# A helical minibinder against the aromatic loops of a phosphatase

A patch of loops rich in tryptophan and tyrosine poses a mixed chemical problem. The rings offer broad faces to cover, but their polar edges, the exposed backbone and the nearby charges all need partners once water is displaced. Here that patch belongs to isoform 2 of low molecular weight phosphotyrosine protein phosphatase. Every structure below is predicted, and every outcome is computed from the modelled interface rather than measured.

Target sequence: MAEVGSKSVLFVCLGNICRSPIAEAVFRKLVTDENVSDNWAIDSSAVSDWNVGRPPDPRAVNCLRNHGISTAHKARQITREDFATFDYILCMDESNLRDLNRKSNQVKNCKAKIELLGSYDPQKQLIIEDPYYGNDSDFEVVYQQCLRCCKAFLEKTH

Starting minibinder, 76 residues: DAYDDFSELEKANFEHFFEEMRWRARGGLTPRQRRLLLRLEANFPRLYREARRAGVSNRAFYRAMDRVLEAILAAQ

Predicted structure:
């Protein structure tokens, strides 16, 4: 799995069924298209345990499919080990960030840089809002934000 | 009937909330939790109408409902 020069990223949102699965799938496609997938370990998880075992929301799956991207993720909650093993933990909103910082302070060996994914957005749209109680256009906005941010993140960390 | 004054999008989002409710409750419910969830479900259209009338945003409404759901599921 890990190679010389290997990097790792964990995408995190509250429930791991809408936003972070989209970000994960988008980033995986970007690194695959750039022929650097062997350099990256990629996953996503949730702050909450609400949806553990649940597949991505069908609306997220459909949004990704419309862009030629597939996903086979199942929701899981972030663990203490994740803070020690991932180089980057990229989350969606300020509530995620607060919760992750609190969790990281309870871990002896936090390796991860914990940041908002939106901090990479060239268009400066810092917050990636939860689309769960929205419409298909809200999912498309999340997709476009994730695409811009993941491209910038990959460029910055190559 | 009770849902005739809601758009298709509003009704879909009600169903998304009820689906989330059922998923979170999948491990079982105490009799008290069941009664409280049934009451929340029965009152949901009225609560939404009241919030809409008061100018409460869709996001604020569902955030409040998620907090209510969380409190019910934490009840003993």
């Amino acid at each position: 799995m890990a190679e010389v020069g290997s990097k790792s990223v964990l995408f995190v949102c509250l429930g791991n069924i809408c936003r972070s699965p989209i970000a994960e799938a988008v980033f995986r496609k970007l690194v695959t298209d750039e022929n650097v997938s062997d350099n990256w370990a990629i996953d996503s998880s949730a702050v909450s345990d609400w949806n553990v075992g649940r597949p991505p929301d069908p609306r997220a799956v459909n949004c990704l499919r419309n862009h030629g991207i597939s996903t086979a993720h199942k929701a899981r909650q972030i663990t203490r080990e994740d803070f020690a093993t991932f180089d980057y933990i990229l989350c969606m909103d300020e509530s995620n960030l607060r919760d992750l910082n609190r969790k990281s302070n309870q871990v002896k060996n936090c390796k991860a840089k914990i940041e908002l994914l939106g901090s990479y957005d060239p268009q400066k749209q810092l917050i990636i809002e939860d689309p769960y109680y929205g419409n298909d256009s809200d999912f498309e906005v999340v997709y476009q934000q994730c695409l811009r941010c993941c491209k910038a993140f990959l460029e910055k960390t190559h | 009937d009770a849902y005739d004054d809601f758009s298709e999008l509003e009704k879909a989002n009600f169903e998304h909330f009820f689906e989330e409710m059922r998923w979170r409750a999948r491990g079982g419910l105490t009799p008290r939790q069941r009664r409280l969830l049934l009451r929340l479900e029965a009152n949901f259209p009225r609560l939404y109408r009241e919030a809409r009338r008061a100018g409460v945003s869709n996001r604020a409404f569902y955030r409040a409902m998620d907090r209510v759901l969380e409190a019910i599921l934490a009840a003993q």

The binder presents helices 1 and 3. Its N13, F17, N58, Y62 and D66 gather around target Y133, its H16 and E20 lie against target Y132, and its W23 and R24 meet the loop carrying target W50. Each mutant is made from the parent sequence, meaning the best design so far, and a change is carried forward only if it ranks better.

## 1. E50A

Binder E50, on helix 2, has no steady contact with the target. With alanine there, the mutant ranks about level with the parent sequence. A50 also finds no lasting partner, although binder D66 now rests against target W50. The position probably lies too far from the interface to matter much.

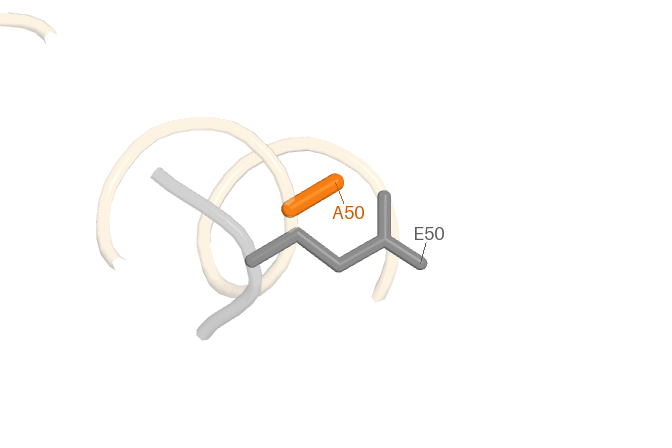
E50A, with no target residue near enough to draw; close-ups show the old side chain in gray, the new one in orange and target residues in blue. The close-ups each come from a single predicted structure, whose polar contacts are dashed; only those that persist from model to model count as bonds in the text.

## 2. H16L

Binder H16, on helix 1, hydrogen-bonds to target R59 and lies against target R59 and Y132, while its backbone bonds to Y132. Leucine comes out far behind in the prediction. No reliable pose emerges, so the contacts cannot explain the loss.

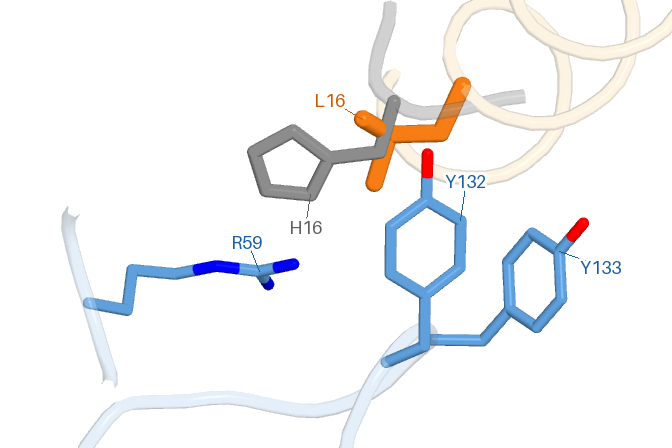
H16L with target R59, Y132 and Y133.

## 3. N13H

Binder N13, on helix 1, touches target Y133 and hydrogen-bonds to its backbone. Predicted affinity is lower with histidine. The ring contacts target Y132 and Y133 without that bond, and the pose shifts, separating binder H16 from target R59 and binder L9 from target N135. The compact amide seems to fit the loop backbone in a way the larger ring cannot.

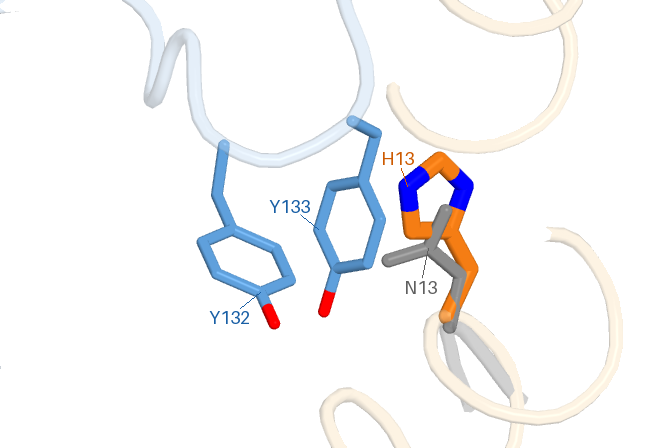
N13H with target Y132 and Y133, the old binder superposed on the new pose.

## 4. E20H

Binder E20, on helix 1, forms a salt bridge with target R54 and leans on target Y132. The histidine mutant ranks worse. H20 instead meets target L14 and W50 in a shifted pose. New contacts appear, including a bond from binder W23 to target D49, but binder N13 and H16 lose their bonds to target Y133 and R59, respectively. The shift apparently costs more than it returns.

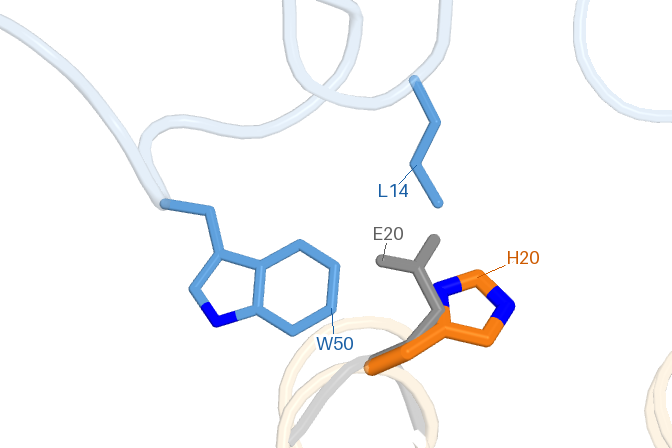
E20H with target L14 and W50, the old binder superposed on the new pose.

## 5. Y62F

Binder Y62, on helix 3, sits against target Y133, and phenylalanine removes only its hydroxyl. The prediction is essentially unchanged. F62 keeps the ring contact, and binder E19 gains a salt bridge to target R54, while binder L9 leaves target N135 and binder N58 loses its bond to the Y133 backbone. The hydroxyl looks dispensable.

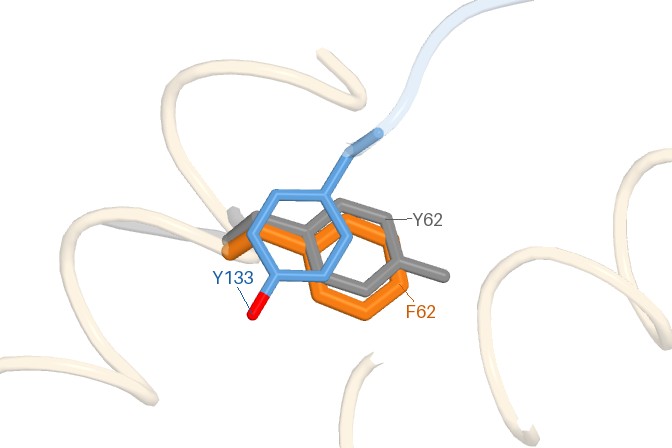
Y62F with target Y133.

## 6. R24L

Binder R24, on helix 1, lies against target W50. Replacing it with leucine is computed to be unfavorable, and the binder cannot be placed with confidence. Arginine can lay its flat, charged tip over an indole, an interaction that a purely hydrophobic side chain may be unable to replace.

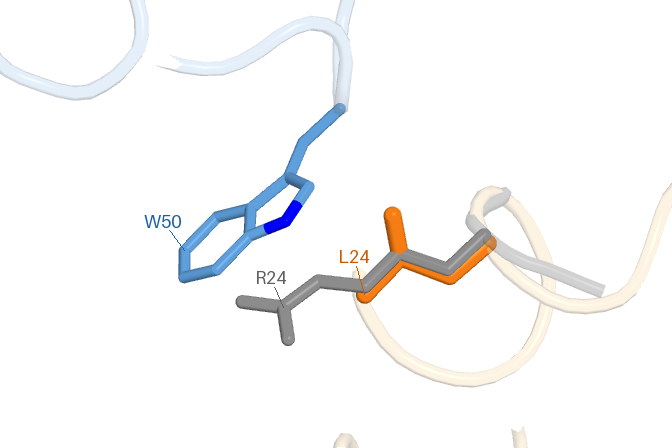
R24L with target W50, the mutant superposed on the earlier pose.

## 7. Y62L

This change swaps the binder's Y62 ring, which contacts target Y133, for a smaller aliphatic group. The mutant ranks better and becomes the parent sequence. L62 still touches Y133, and binder R63 now joins it while bonding to the backbone of target D130. Binder L9 loses its contact with target N135, binder N58 its bond to Y133, and binder R59 its packing against target E129. Leucine plausibly lets helix 3 settle more comfortably around the target ring.

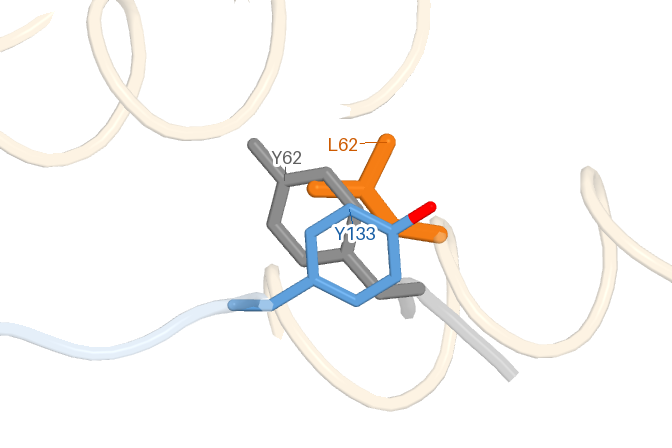
Y62L with target Y133.

## 8. H16Q

In the new parent sequence, binder H16 touches target R59, Y132 and Y133 and retains both its hydrogen bonds. Glutamine comes out behind in the prediction. It keeps the tyrosine contacts and the backbone bond but loses target R59 entirely, and binder R63 leaves Y133. Contact with the target arginine may be the missing piece.

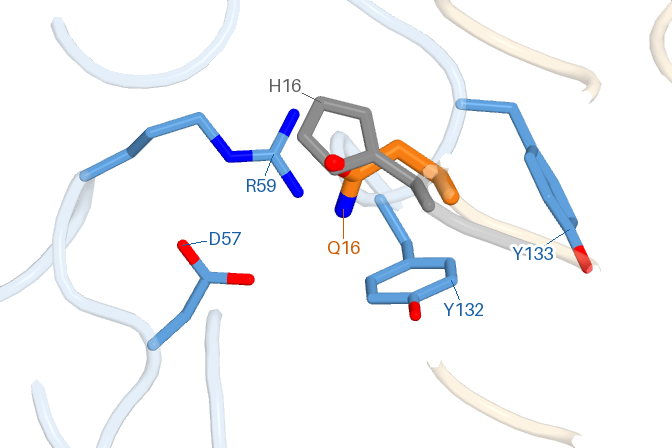
H16Q with target D57, R59, Y132 and Y133.

## 9. H16L

Leucine again replaces binder H16 between target R59 and the two tyrosines, now with L62 present. This time predicted affinity holds about steady. L16 touches all three residues and keeps the backbone bond to Y132, though the bond to R59 is gone. Binder R63 leaves Y133 here too, so what separates leucine from glutamine is probably its packing against target R59. The contrast with mutant 2 shows that a change's effect can depend on the rest of the binder.

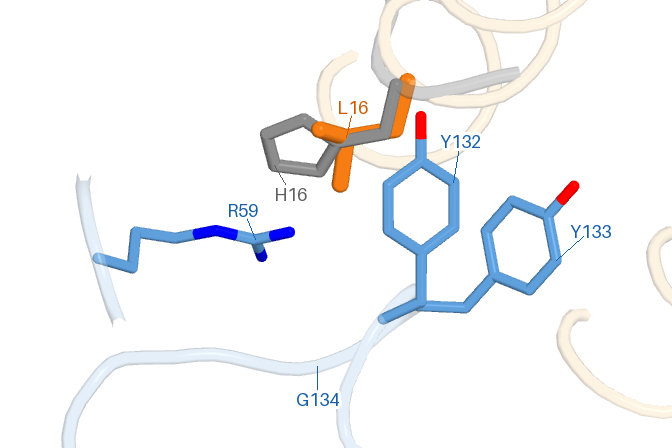
H16L with target R59, Y132, Y133 and G134.

## 10. R24A

Alanine cuts binder R24, the neighbor of target W50, back to a methyl group. The mutant ranks far worse. The binder adopts a different pose, with A24 only grazing target R80 and Q106, which suggests that the arginine helps hold helix 1 at this site.

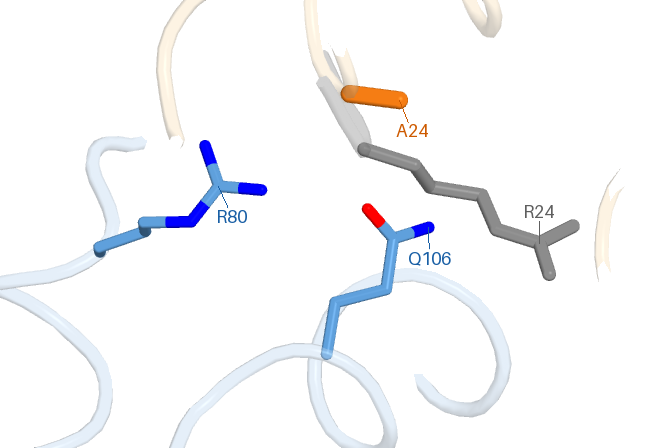
R24A with target R80 and Q106, the old binder superposed on the new pose.

## 11. N13Q

Binder N13 bonds to the backbone of target Y133, and glutamine carries the same amide one methylene farther out. Predicted affinity is much lower, and no dependable pose results. Taken with N13H, this suggests that the position needs a particular reach as well as a polar group.

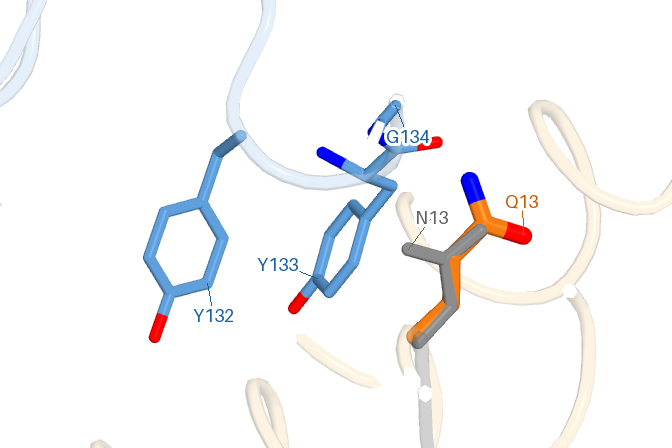
N13Q with target Y132, Y133 and G134, the mutant superposed on the earlier pose.

## 12. R24Q

Glutamine puts a neutral polar group where binder R24 meets target W50. The change is computed to be strongly unfavorable, leaving the binder's placement uncertain. An amide apparently cannot stand in for the longer, charged side chain.

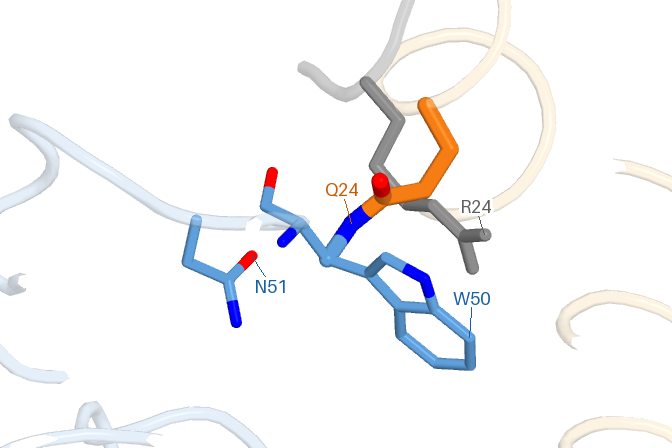
R24Q with target W50 and N51.

## 13. E20Q

In the current parent sequence, binder E20 touches target Y132 but no longer pairs with target R54. Glutamine comes out ahead in the prediction, and E20Q joins Y62L in the parent sequence. Q20 contacts both target W50 and Y132, and binder W23 gains a hydrogen bond to the backbone of target V52. A neutral amide of similar shape is probably cheaper to bury between the rings than an unpaired carboxylate.

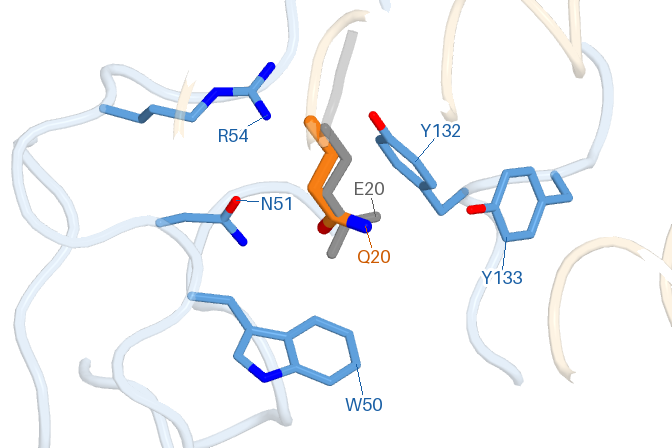
E20Q with target W50, N51, R54, Y132 and Y133.

## 14. R24D

Aspartate shortens binder R24 and reverses its charge beside target W50. This mutant falls far behind in the prediction. D24 hardly reaches the indole, binder D66 stops packing against it, and binder W23 loses its bond to target V52 and its contact with target G53. The arginine seems to support its neighbors' hold on this loop.

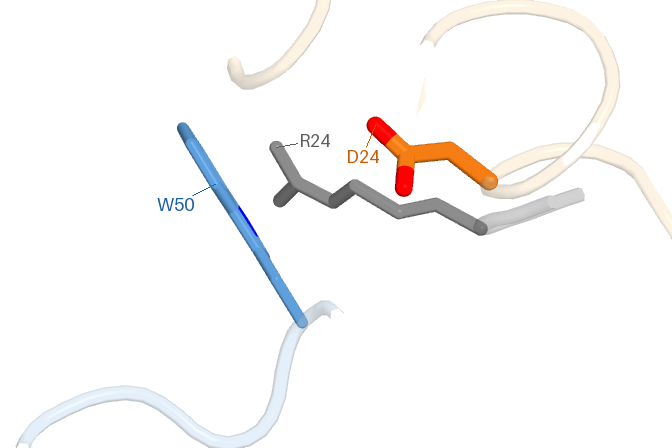
R24D with target W50.

## 15. L62V

Binder L62 rests on target Y133, and valine is shorter and branches closer to the backbone. It ranks much worse, with no convincing pose. Reduced reach and a poorer fit in a helix could both contribute, but there are no reliable contacts to check.

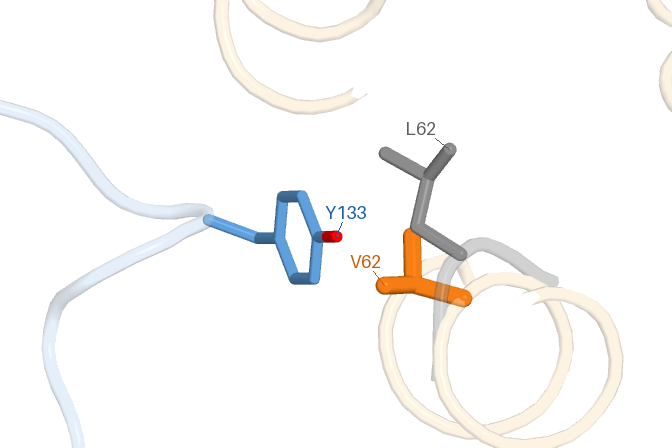
L62V with target Y133, the mutant superposed on the earlier pose.

## 16. R24K

Lysine keeps the positive charge and much of the length that binder R24 presents to target W50. Predicted affinity is far lower. K24 still lies against the indole, but binder D66 no longer does, and binder W23 loses its bond to target V52. Charge alone appears insufficient, which points to the broad, flat guanidinium group as the useful feature.

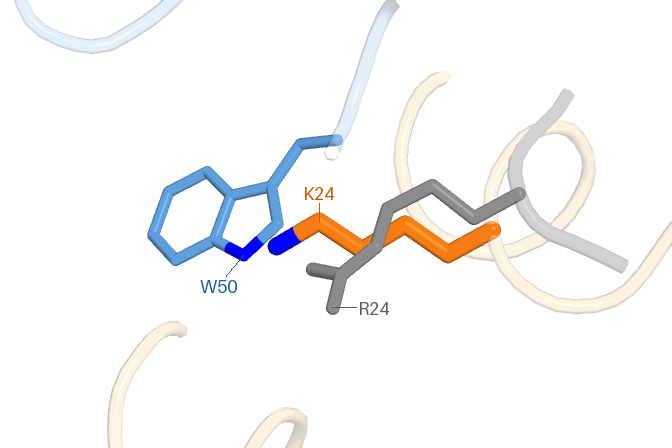
R24K with target W50.

## 17. L62P

Proline replaces binder L62 where helix 3 meets target Y133. The change is computed to be unfavorable. P62 keeps that contact, while binder W23 moves its hydrogen bond from the backbone of target V52 to that of W50 and leaves target G53. Proline may distort the helix, though the contacts do not explain why it costs less than valine.

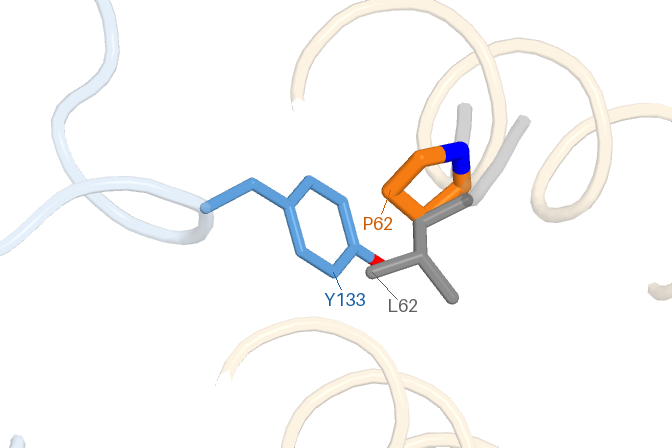
L62P with target Y133.

## 18. R26I

Binder R26, on helix 1, only brushes target V52. The isoleucine mutant ranks far worse and has no well-defined pose. So slight a contact does not account for so large a loss; an indirect effect on the binder's fold is one possibility.

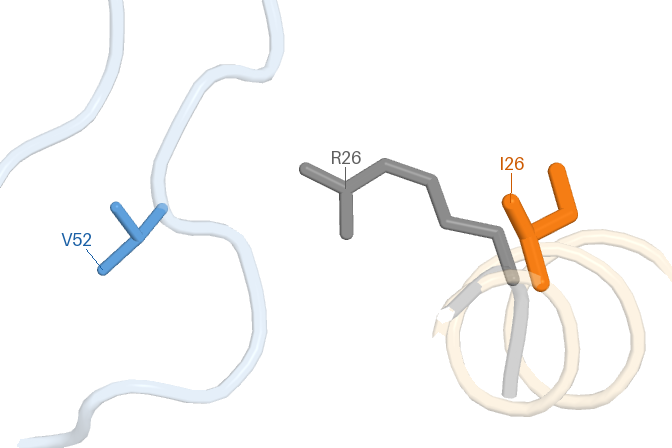
R26I with target V52, the mutant superposed on the earlier pose.

## 19. H16D

Aspartate brings a negative charge to where binder H16 meets target R59, Y132 and Y133. It comes out far behind in the prediction, without a trustworthy pose. Despite the nearby arginine, a short carboxylate is probably costly to bury and covers these side chains less well than histidine or leucine.

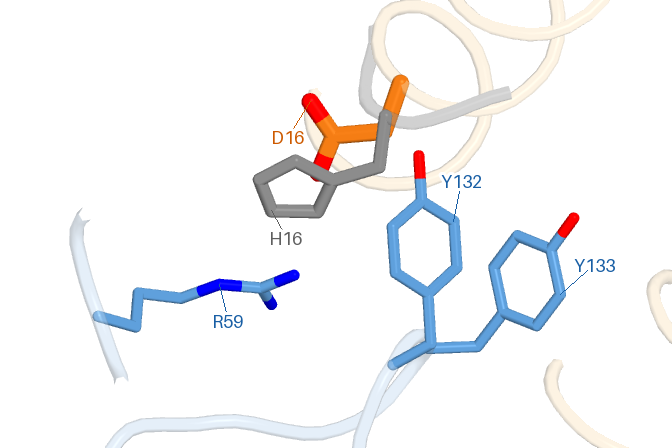
H16D with target R59, Y132 and Y133.

## What this target wants

The best design is E20Q/Y62L, which ranks far better than the start and has a confidently predicted interface.

Final sequence: DAYDDFSELEKANFEHFFEQMRWRARGGLTPRQRRLLLRLEANFPRLYREARRAGVSNRAFLRAMDRVLEAILAAQ

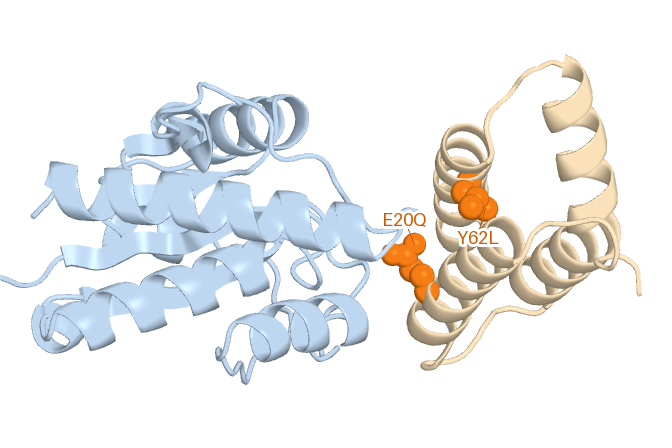
The final complex, with the target in pale blue, the binder in pale orange and the E20Q/Y62L side chains as orange spheres.

The predictions favor a binder that encloses target W50, Y132 and Y133 while hydrogen-bonding to the adjoining loop backbone. On binder helix 1, that means a short asparagine at 13 for the Y133 backbone, a neutral glutamine at 20 between W50 and Y132, and arginine at 24 against W50. Binder position 16 does best with a side chain that covers target R59 and the tyrosines: histidine, or leucine when L62 is present. On helix 3, leucine is the best partner for Y133 among the residues tried at 62.

Several untested binder residues complete the modelled interface. F17, R63 and D66 surround target Y133, D66 and E70 meet target W50, W23 lies along target N51 to R54, and binder R59 pairs with target D138.

In the binder, the predictions argue against larger residues at 13, glutamine or aspartate at 16, histidine or an unpaired acid at 20, valine or proline at 62, and isoleucine at 26. They also disfavor every replacement tried for R24, even lysine.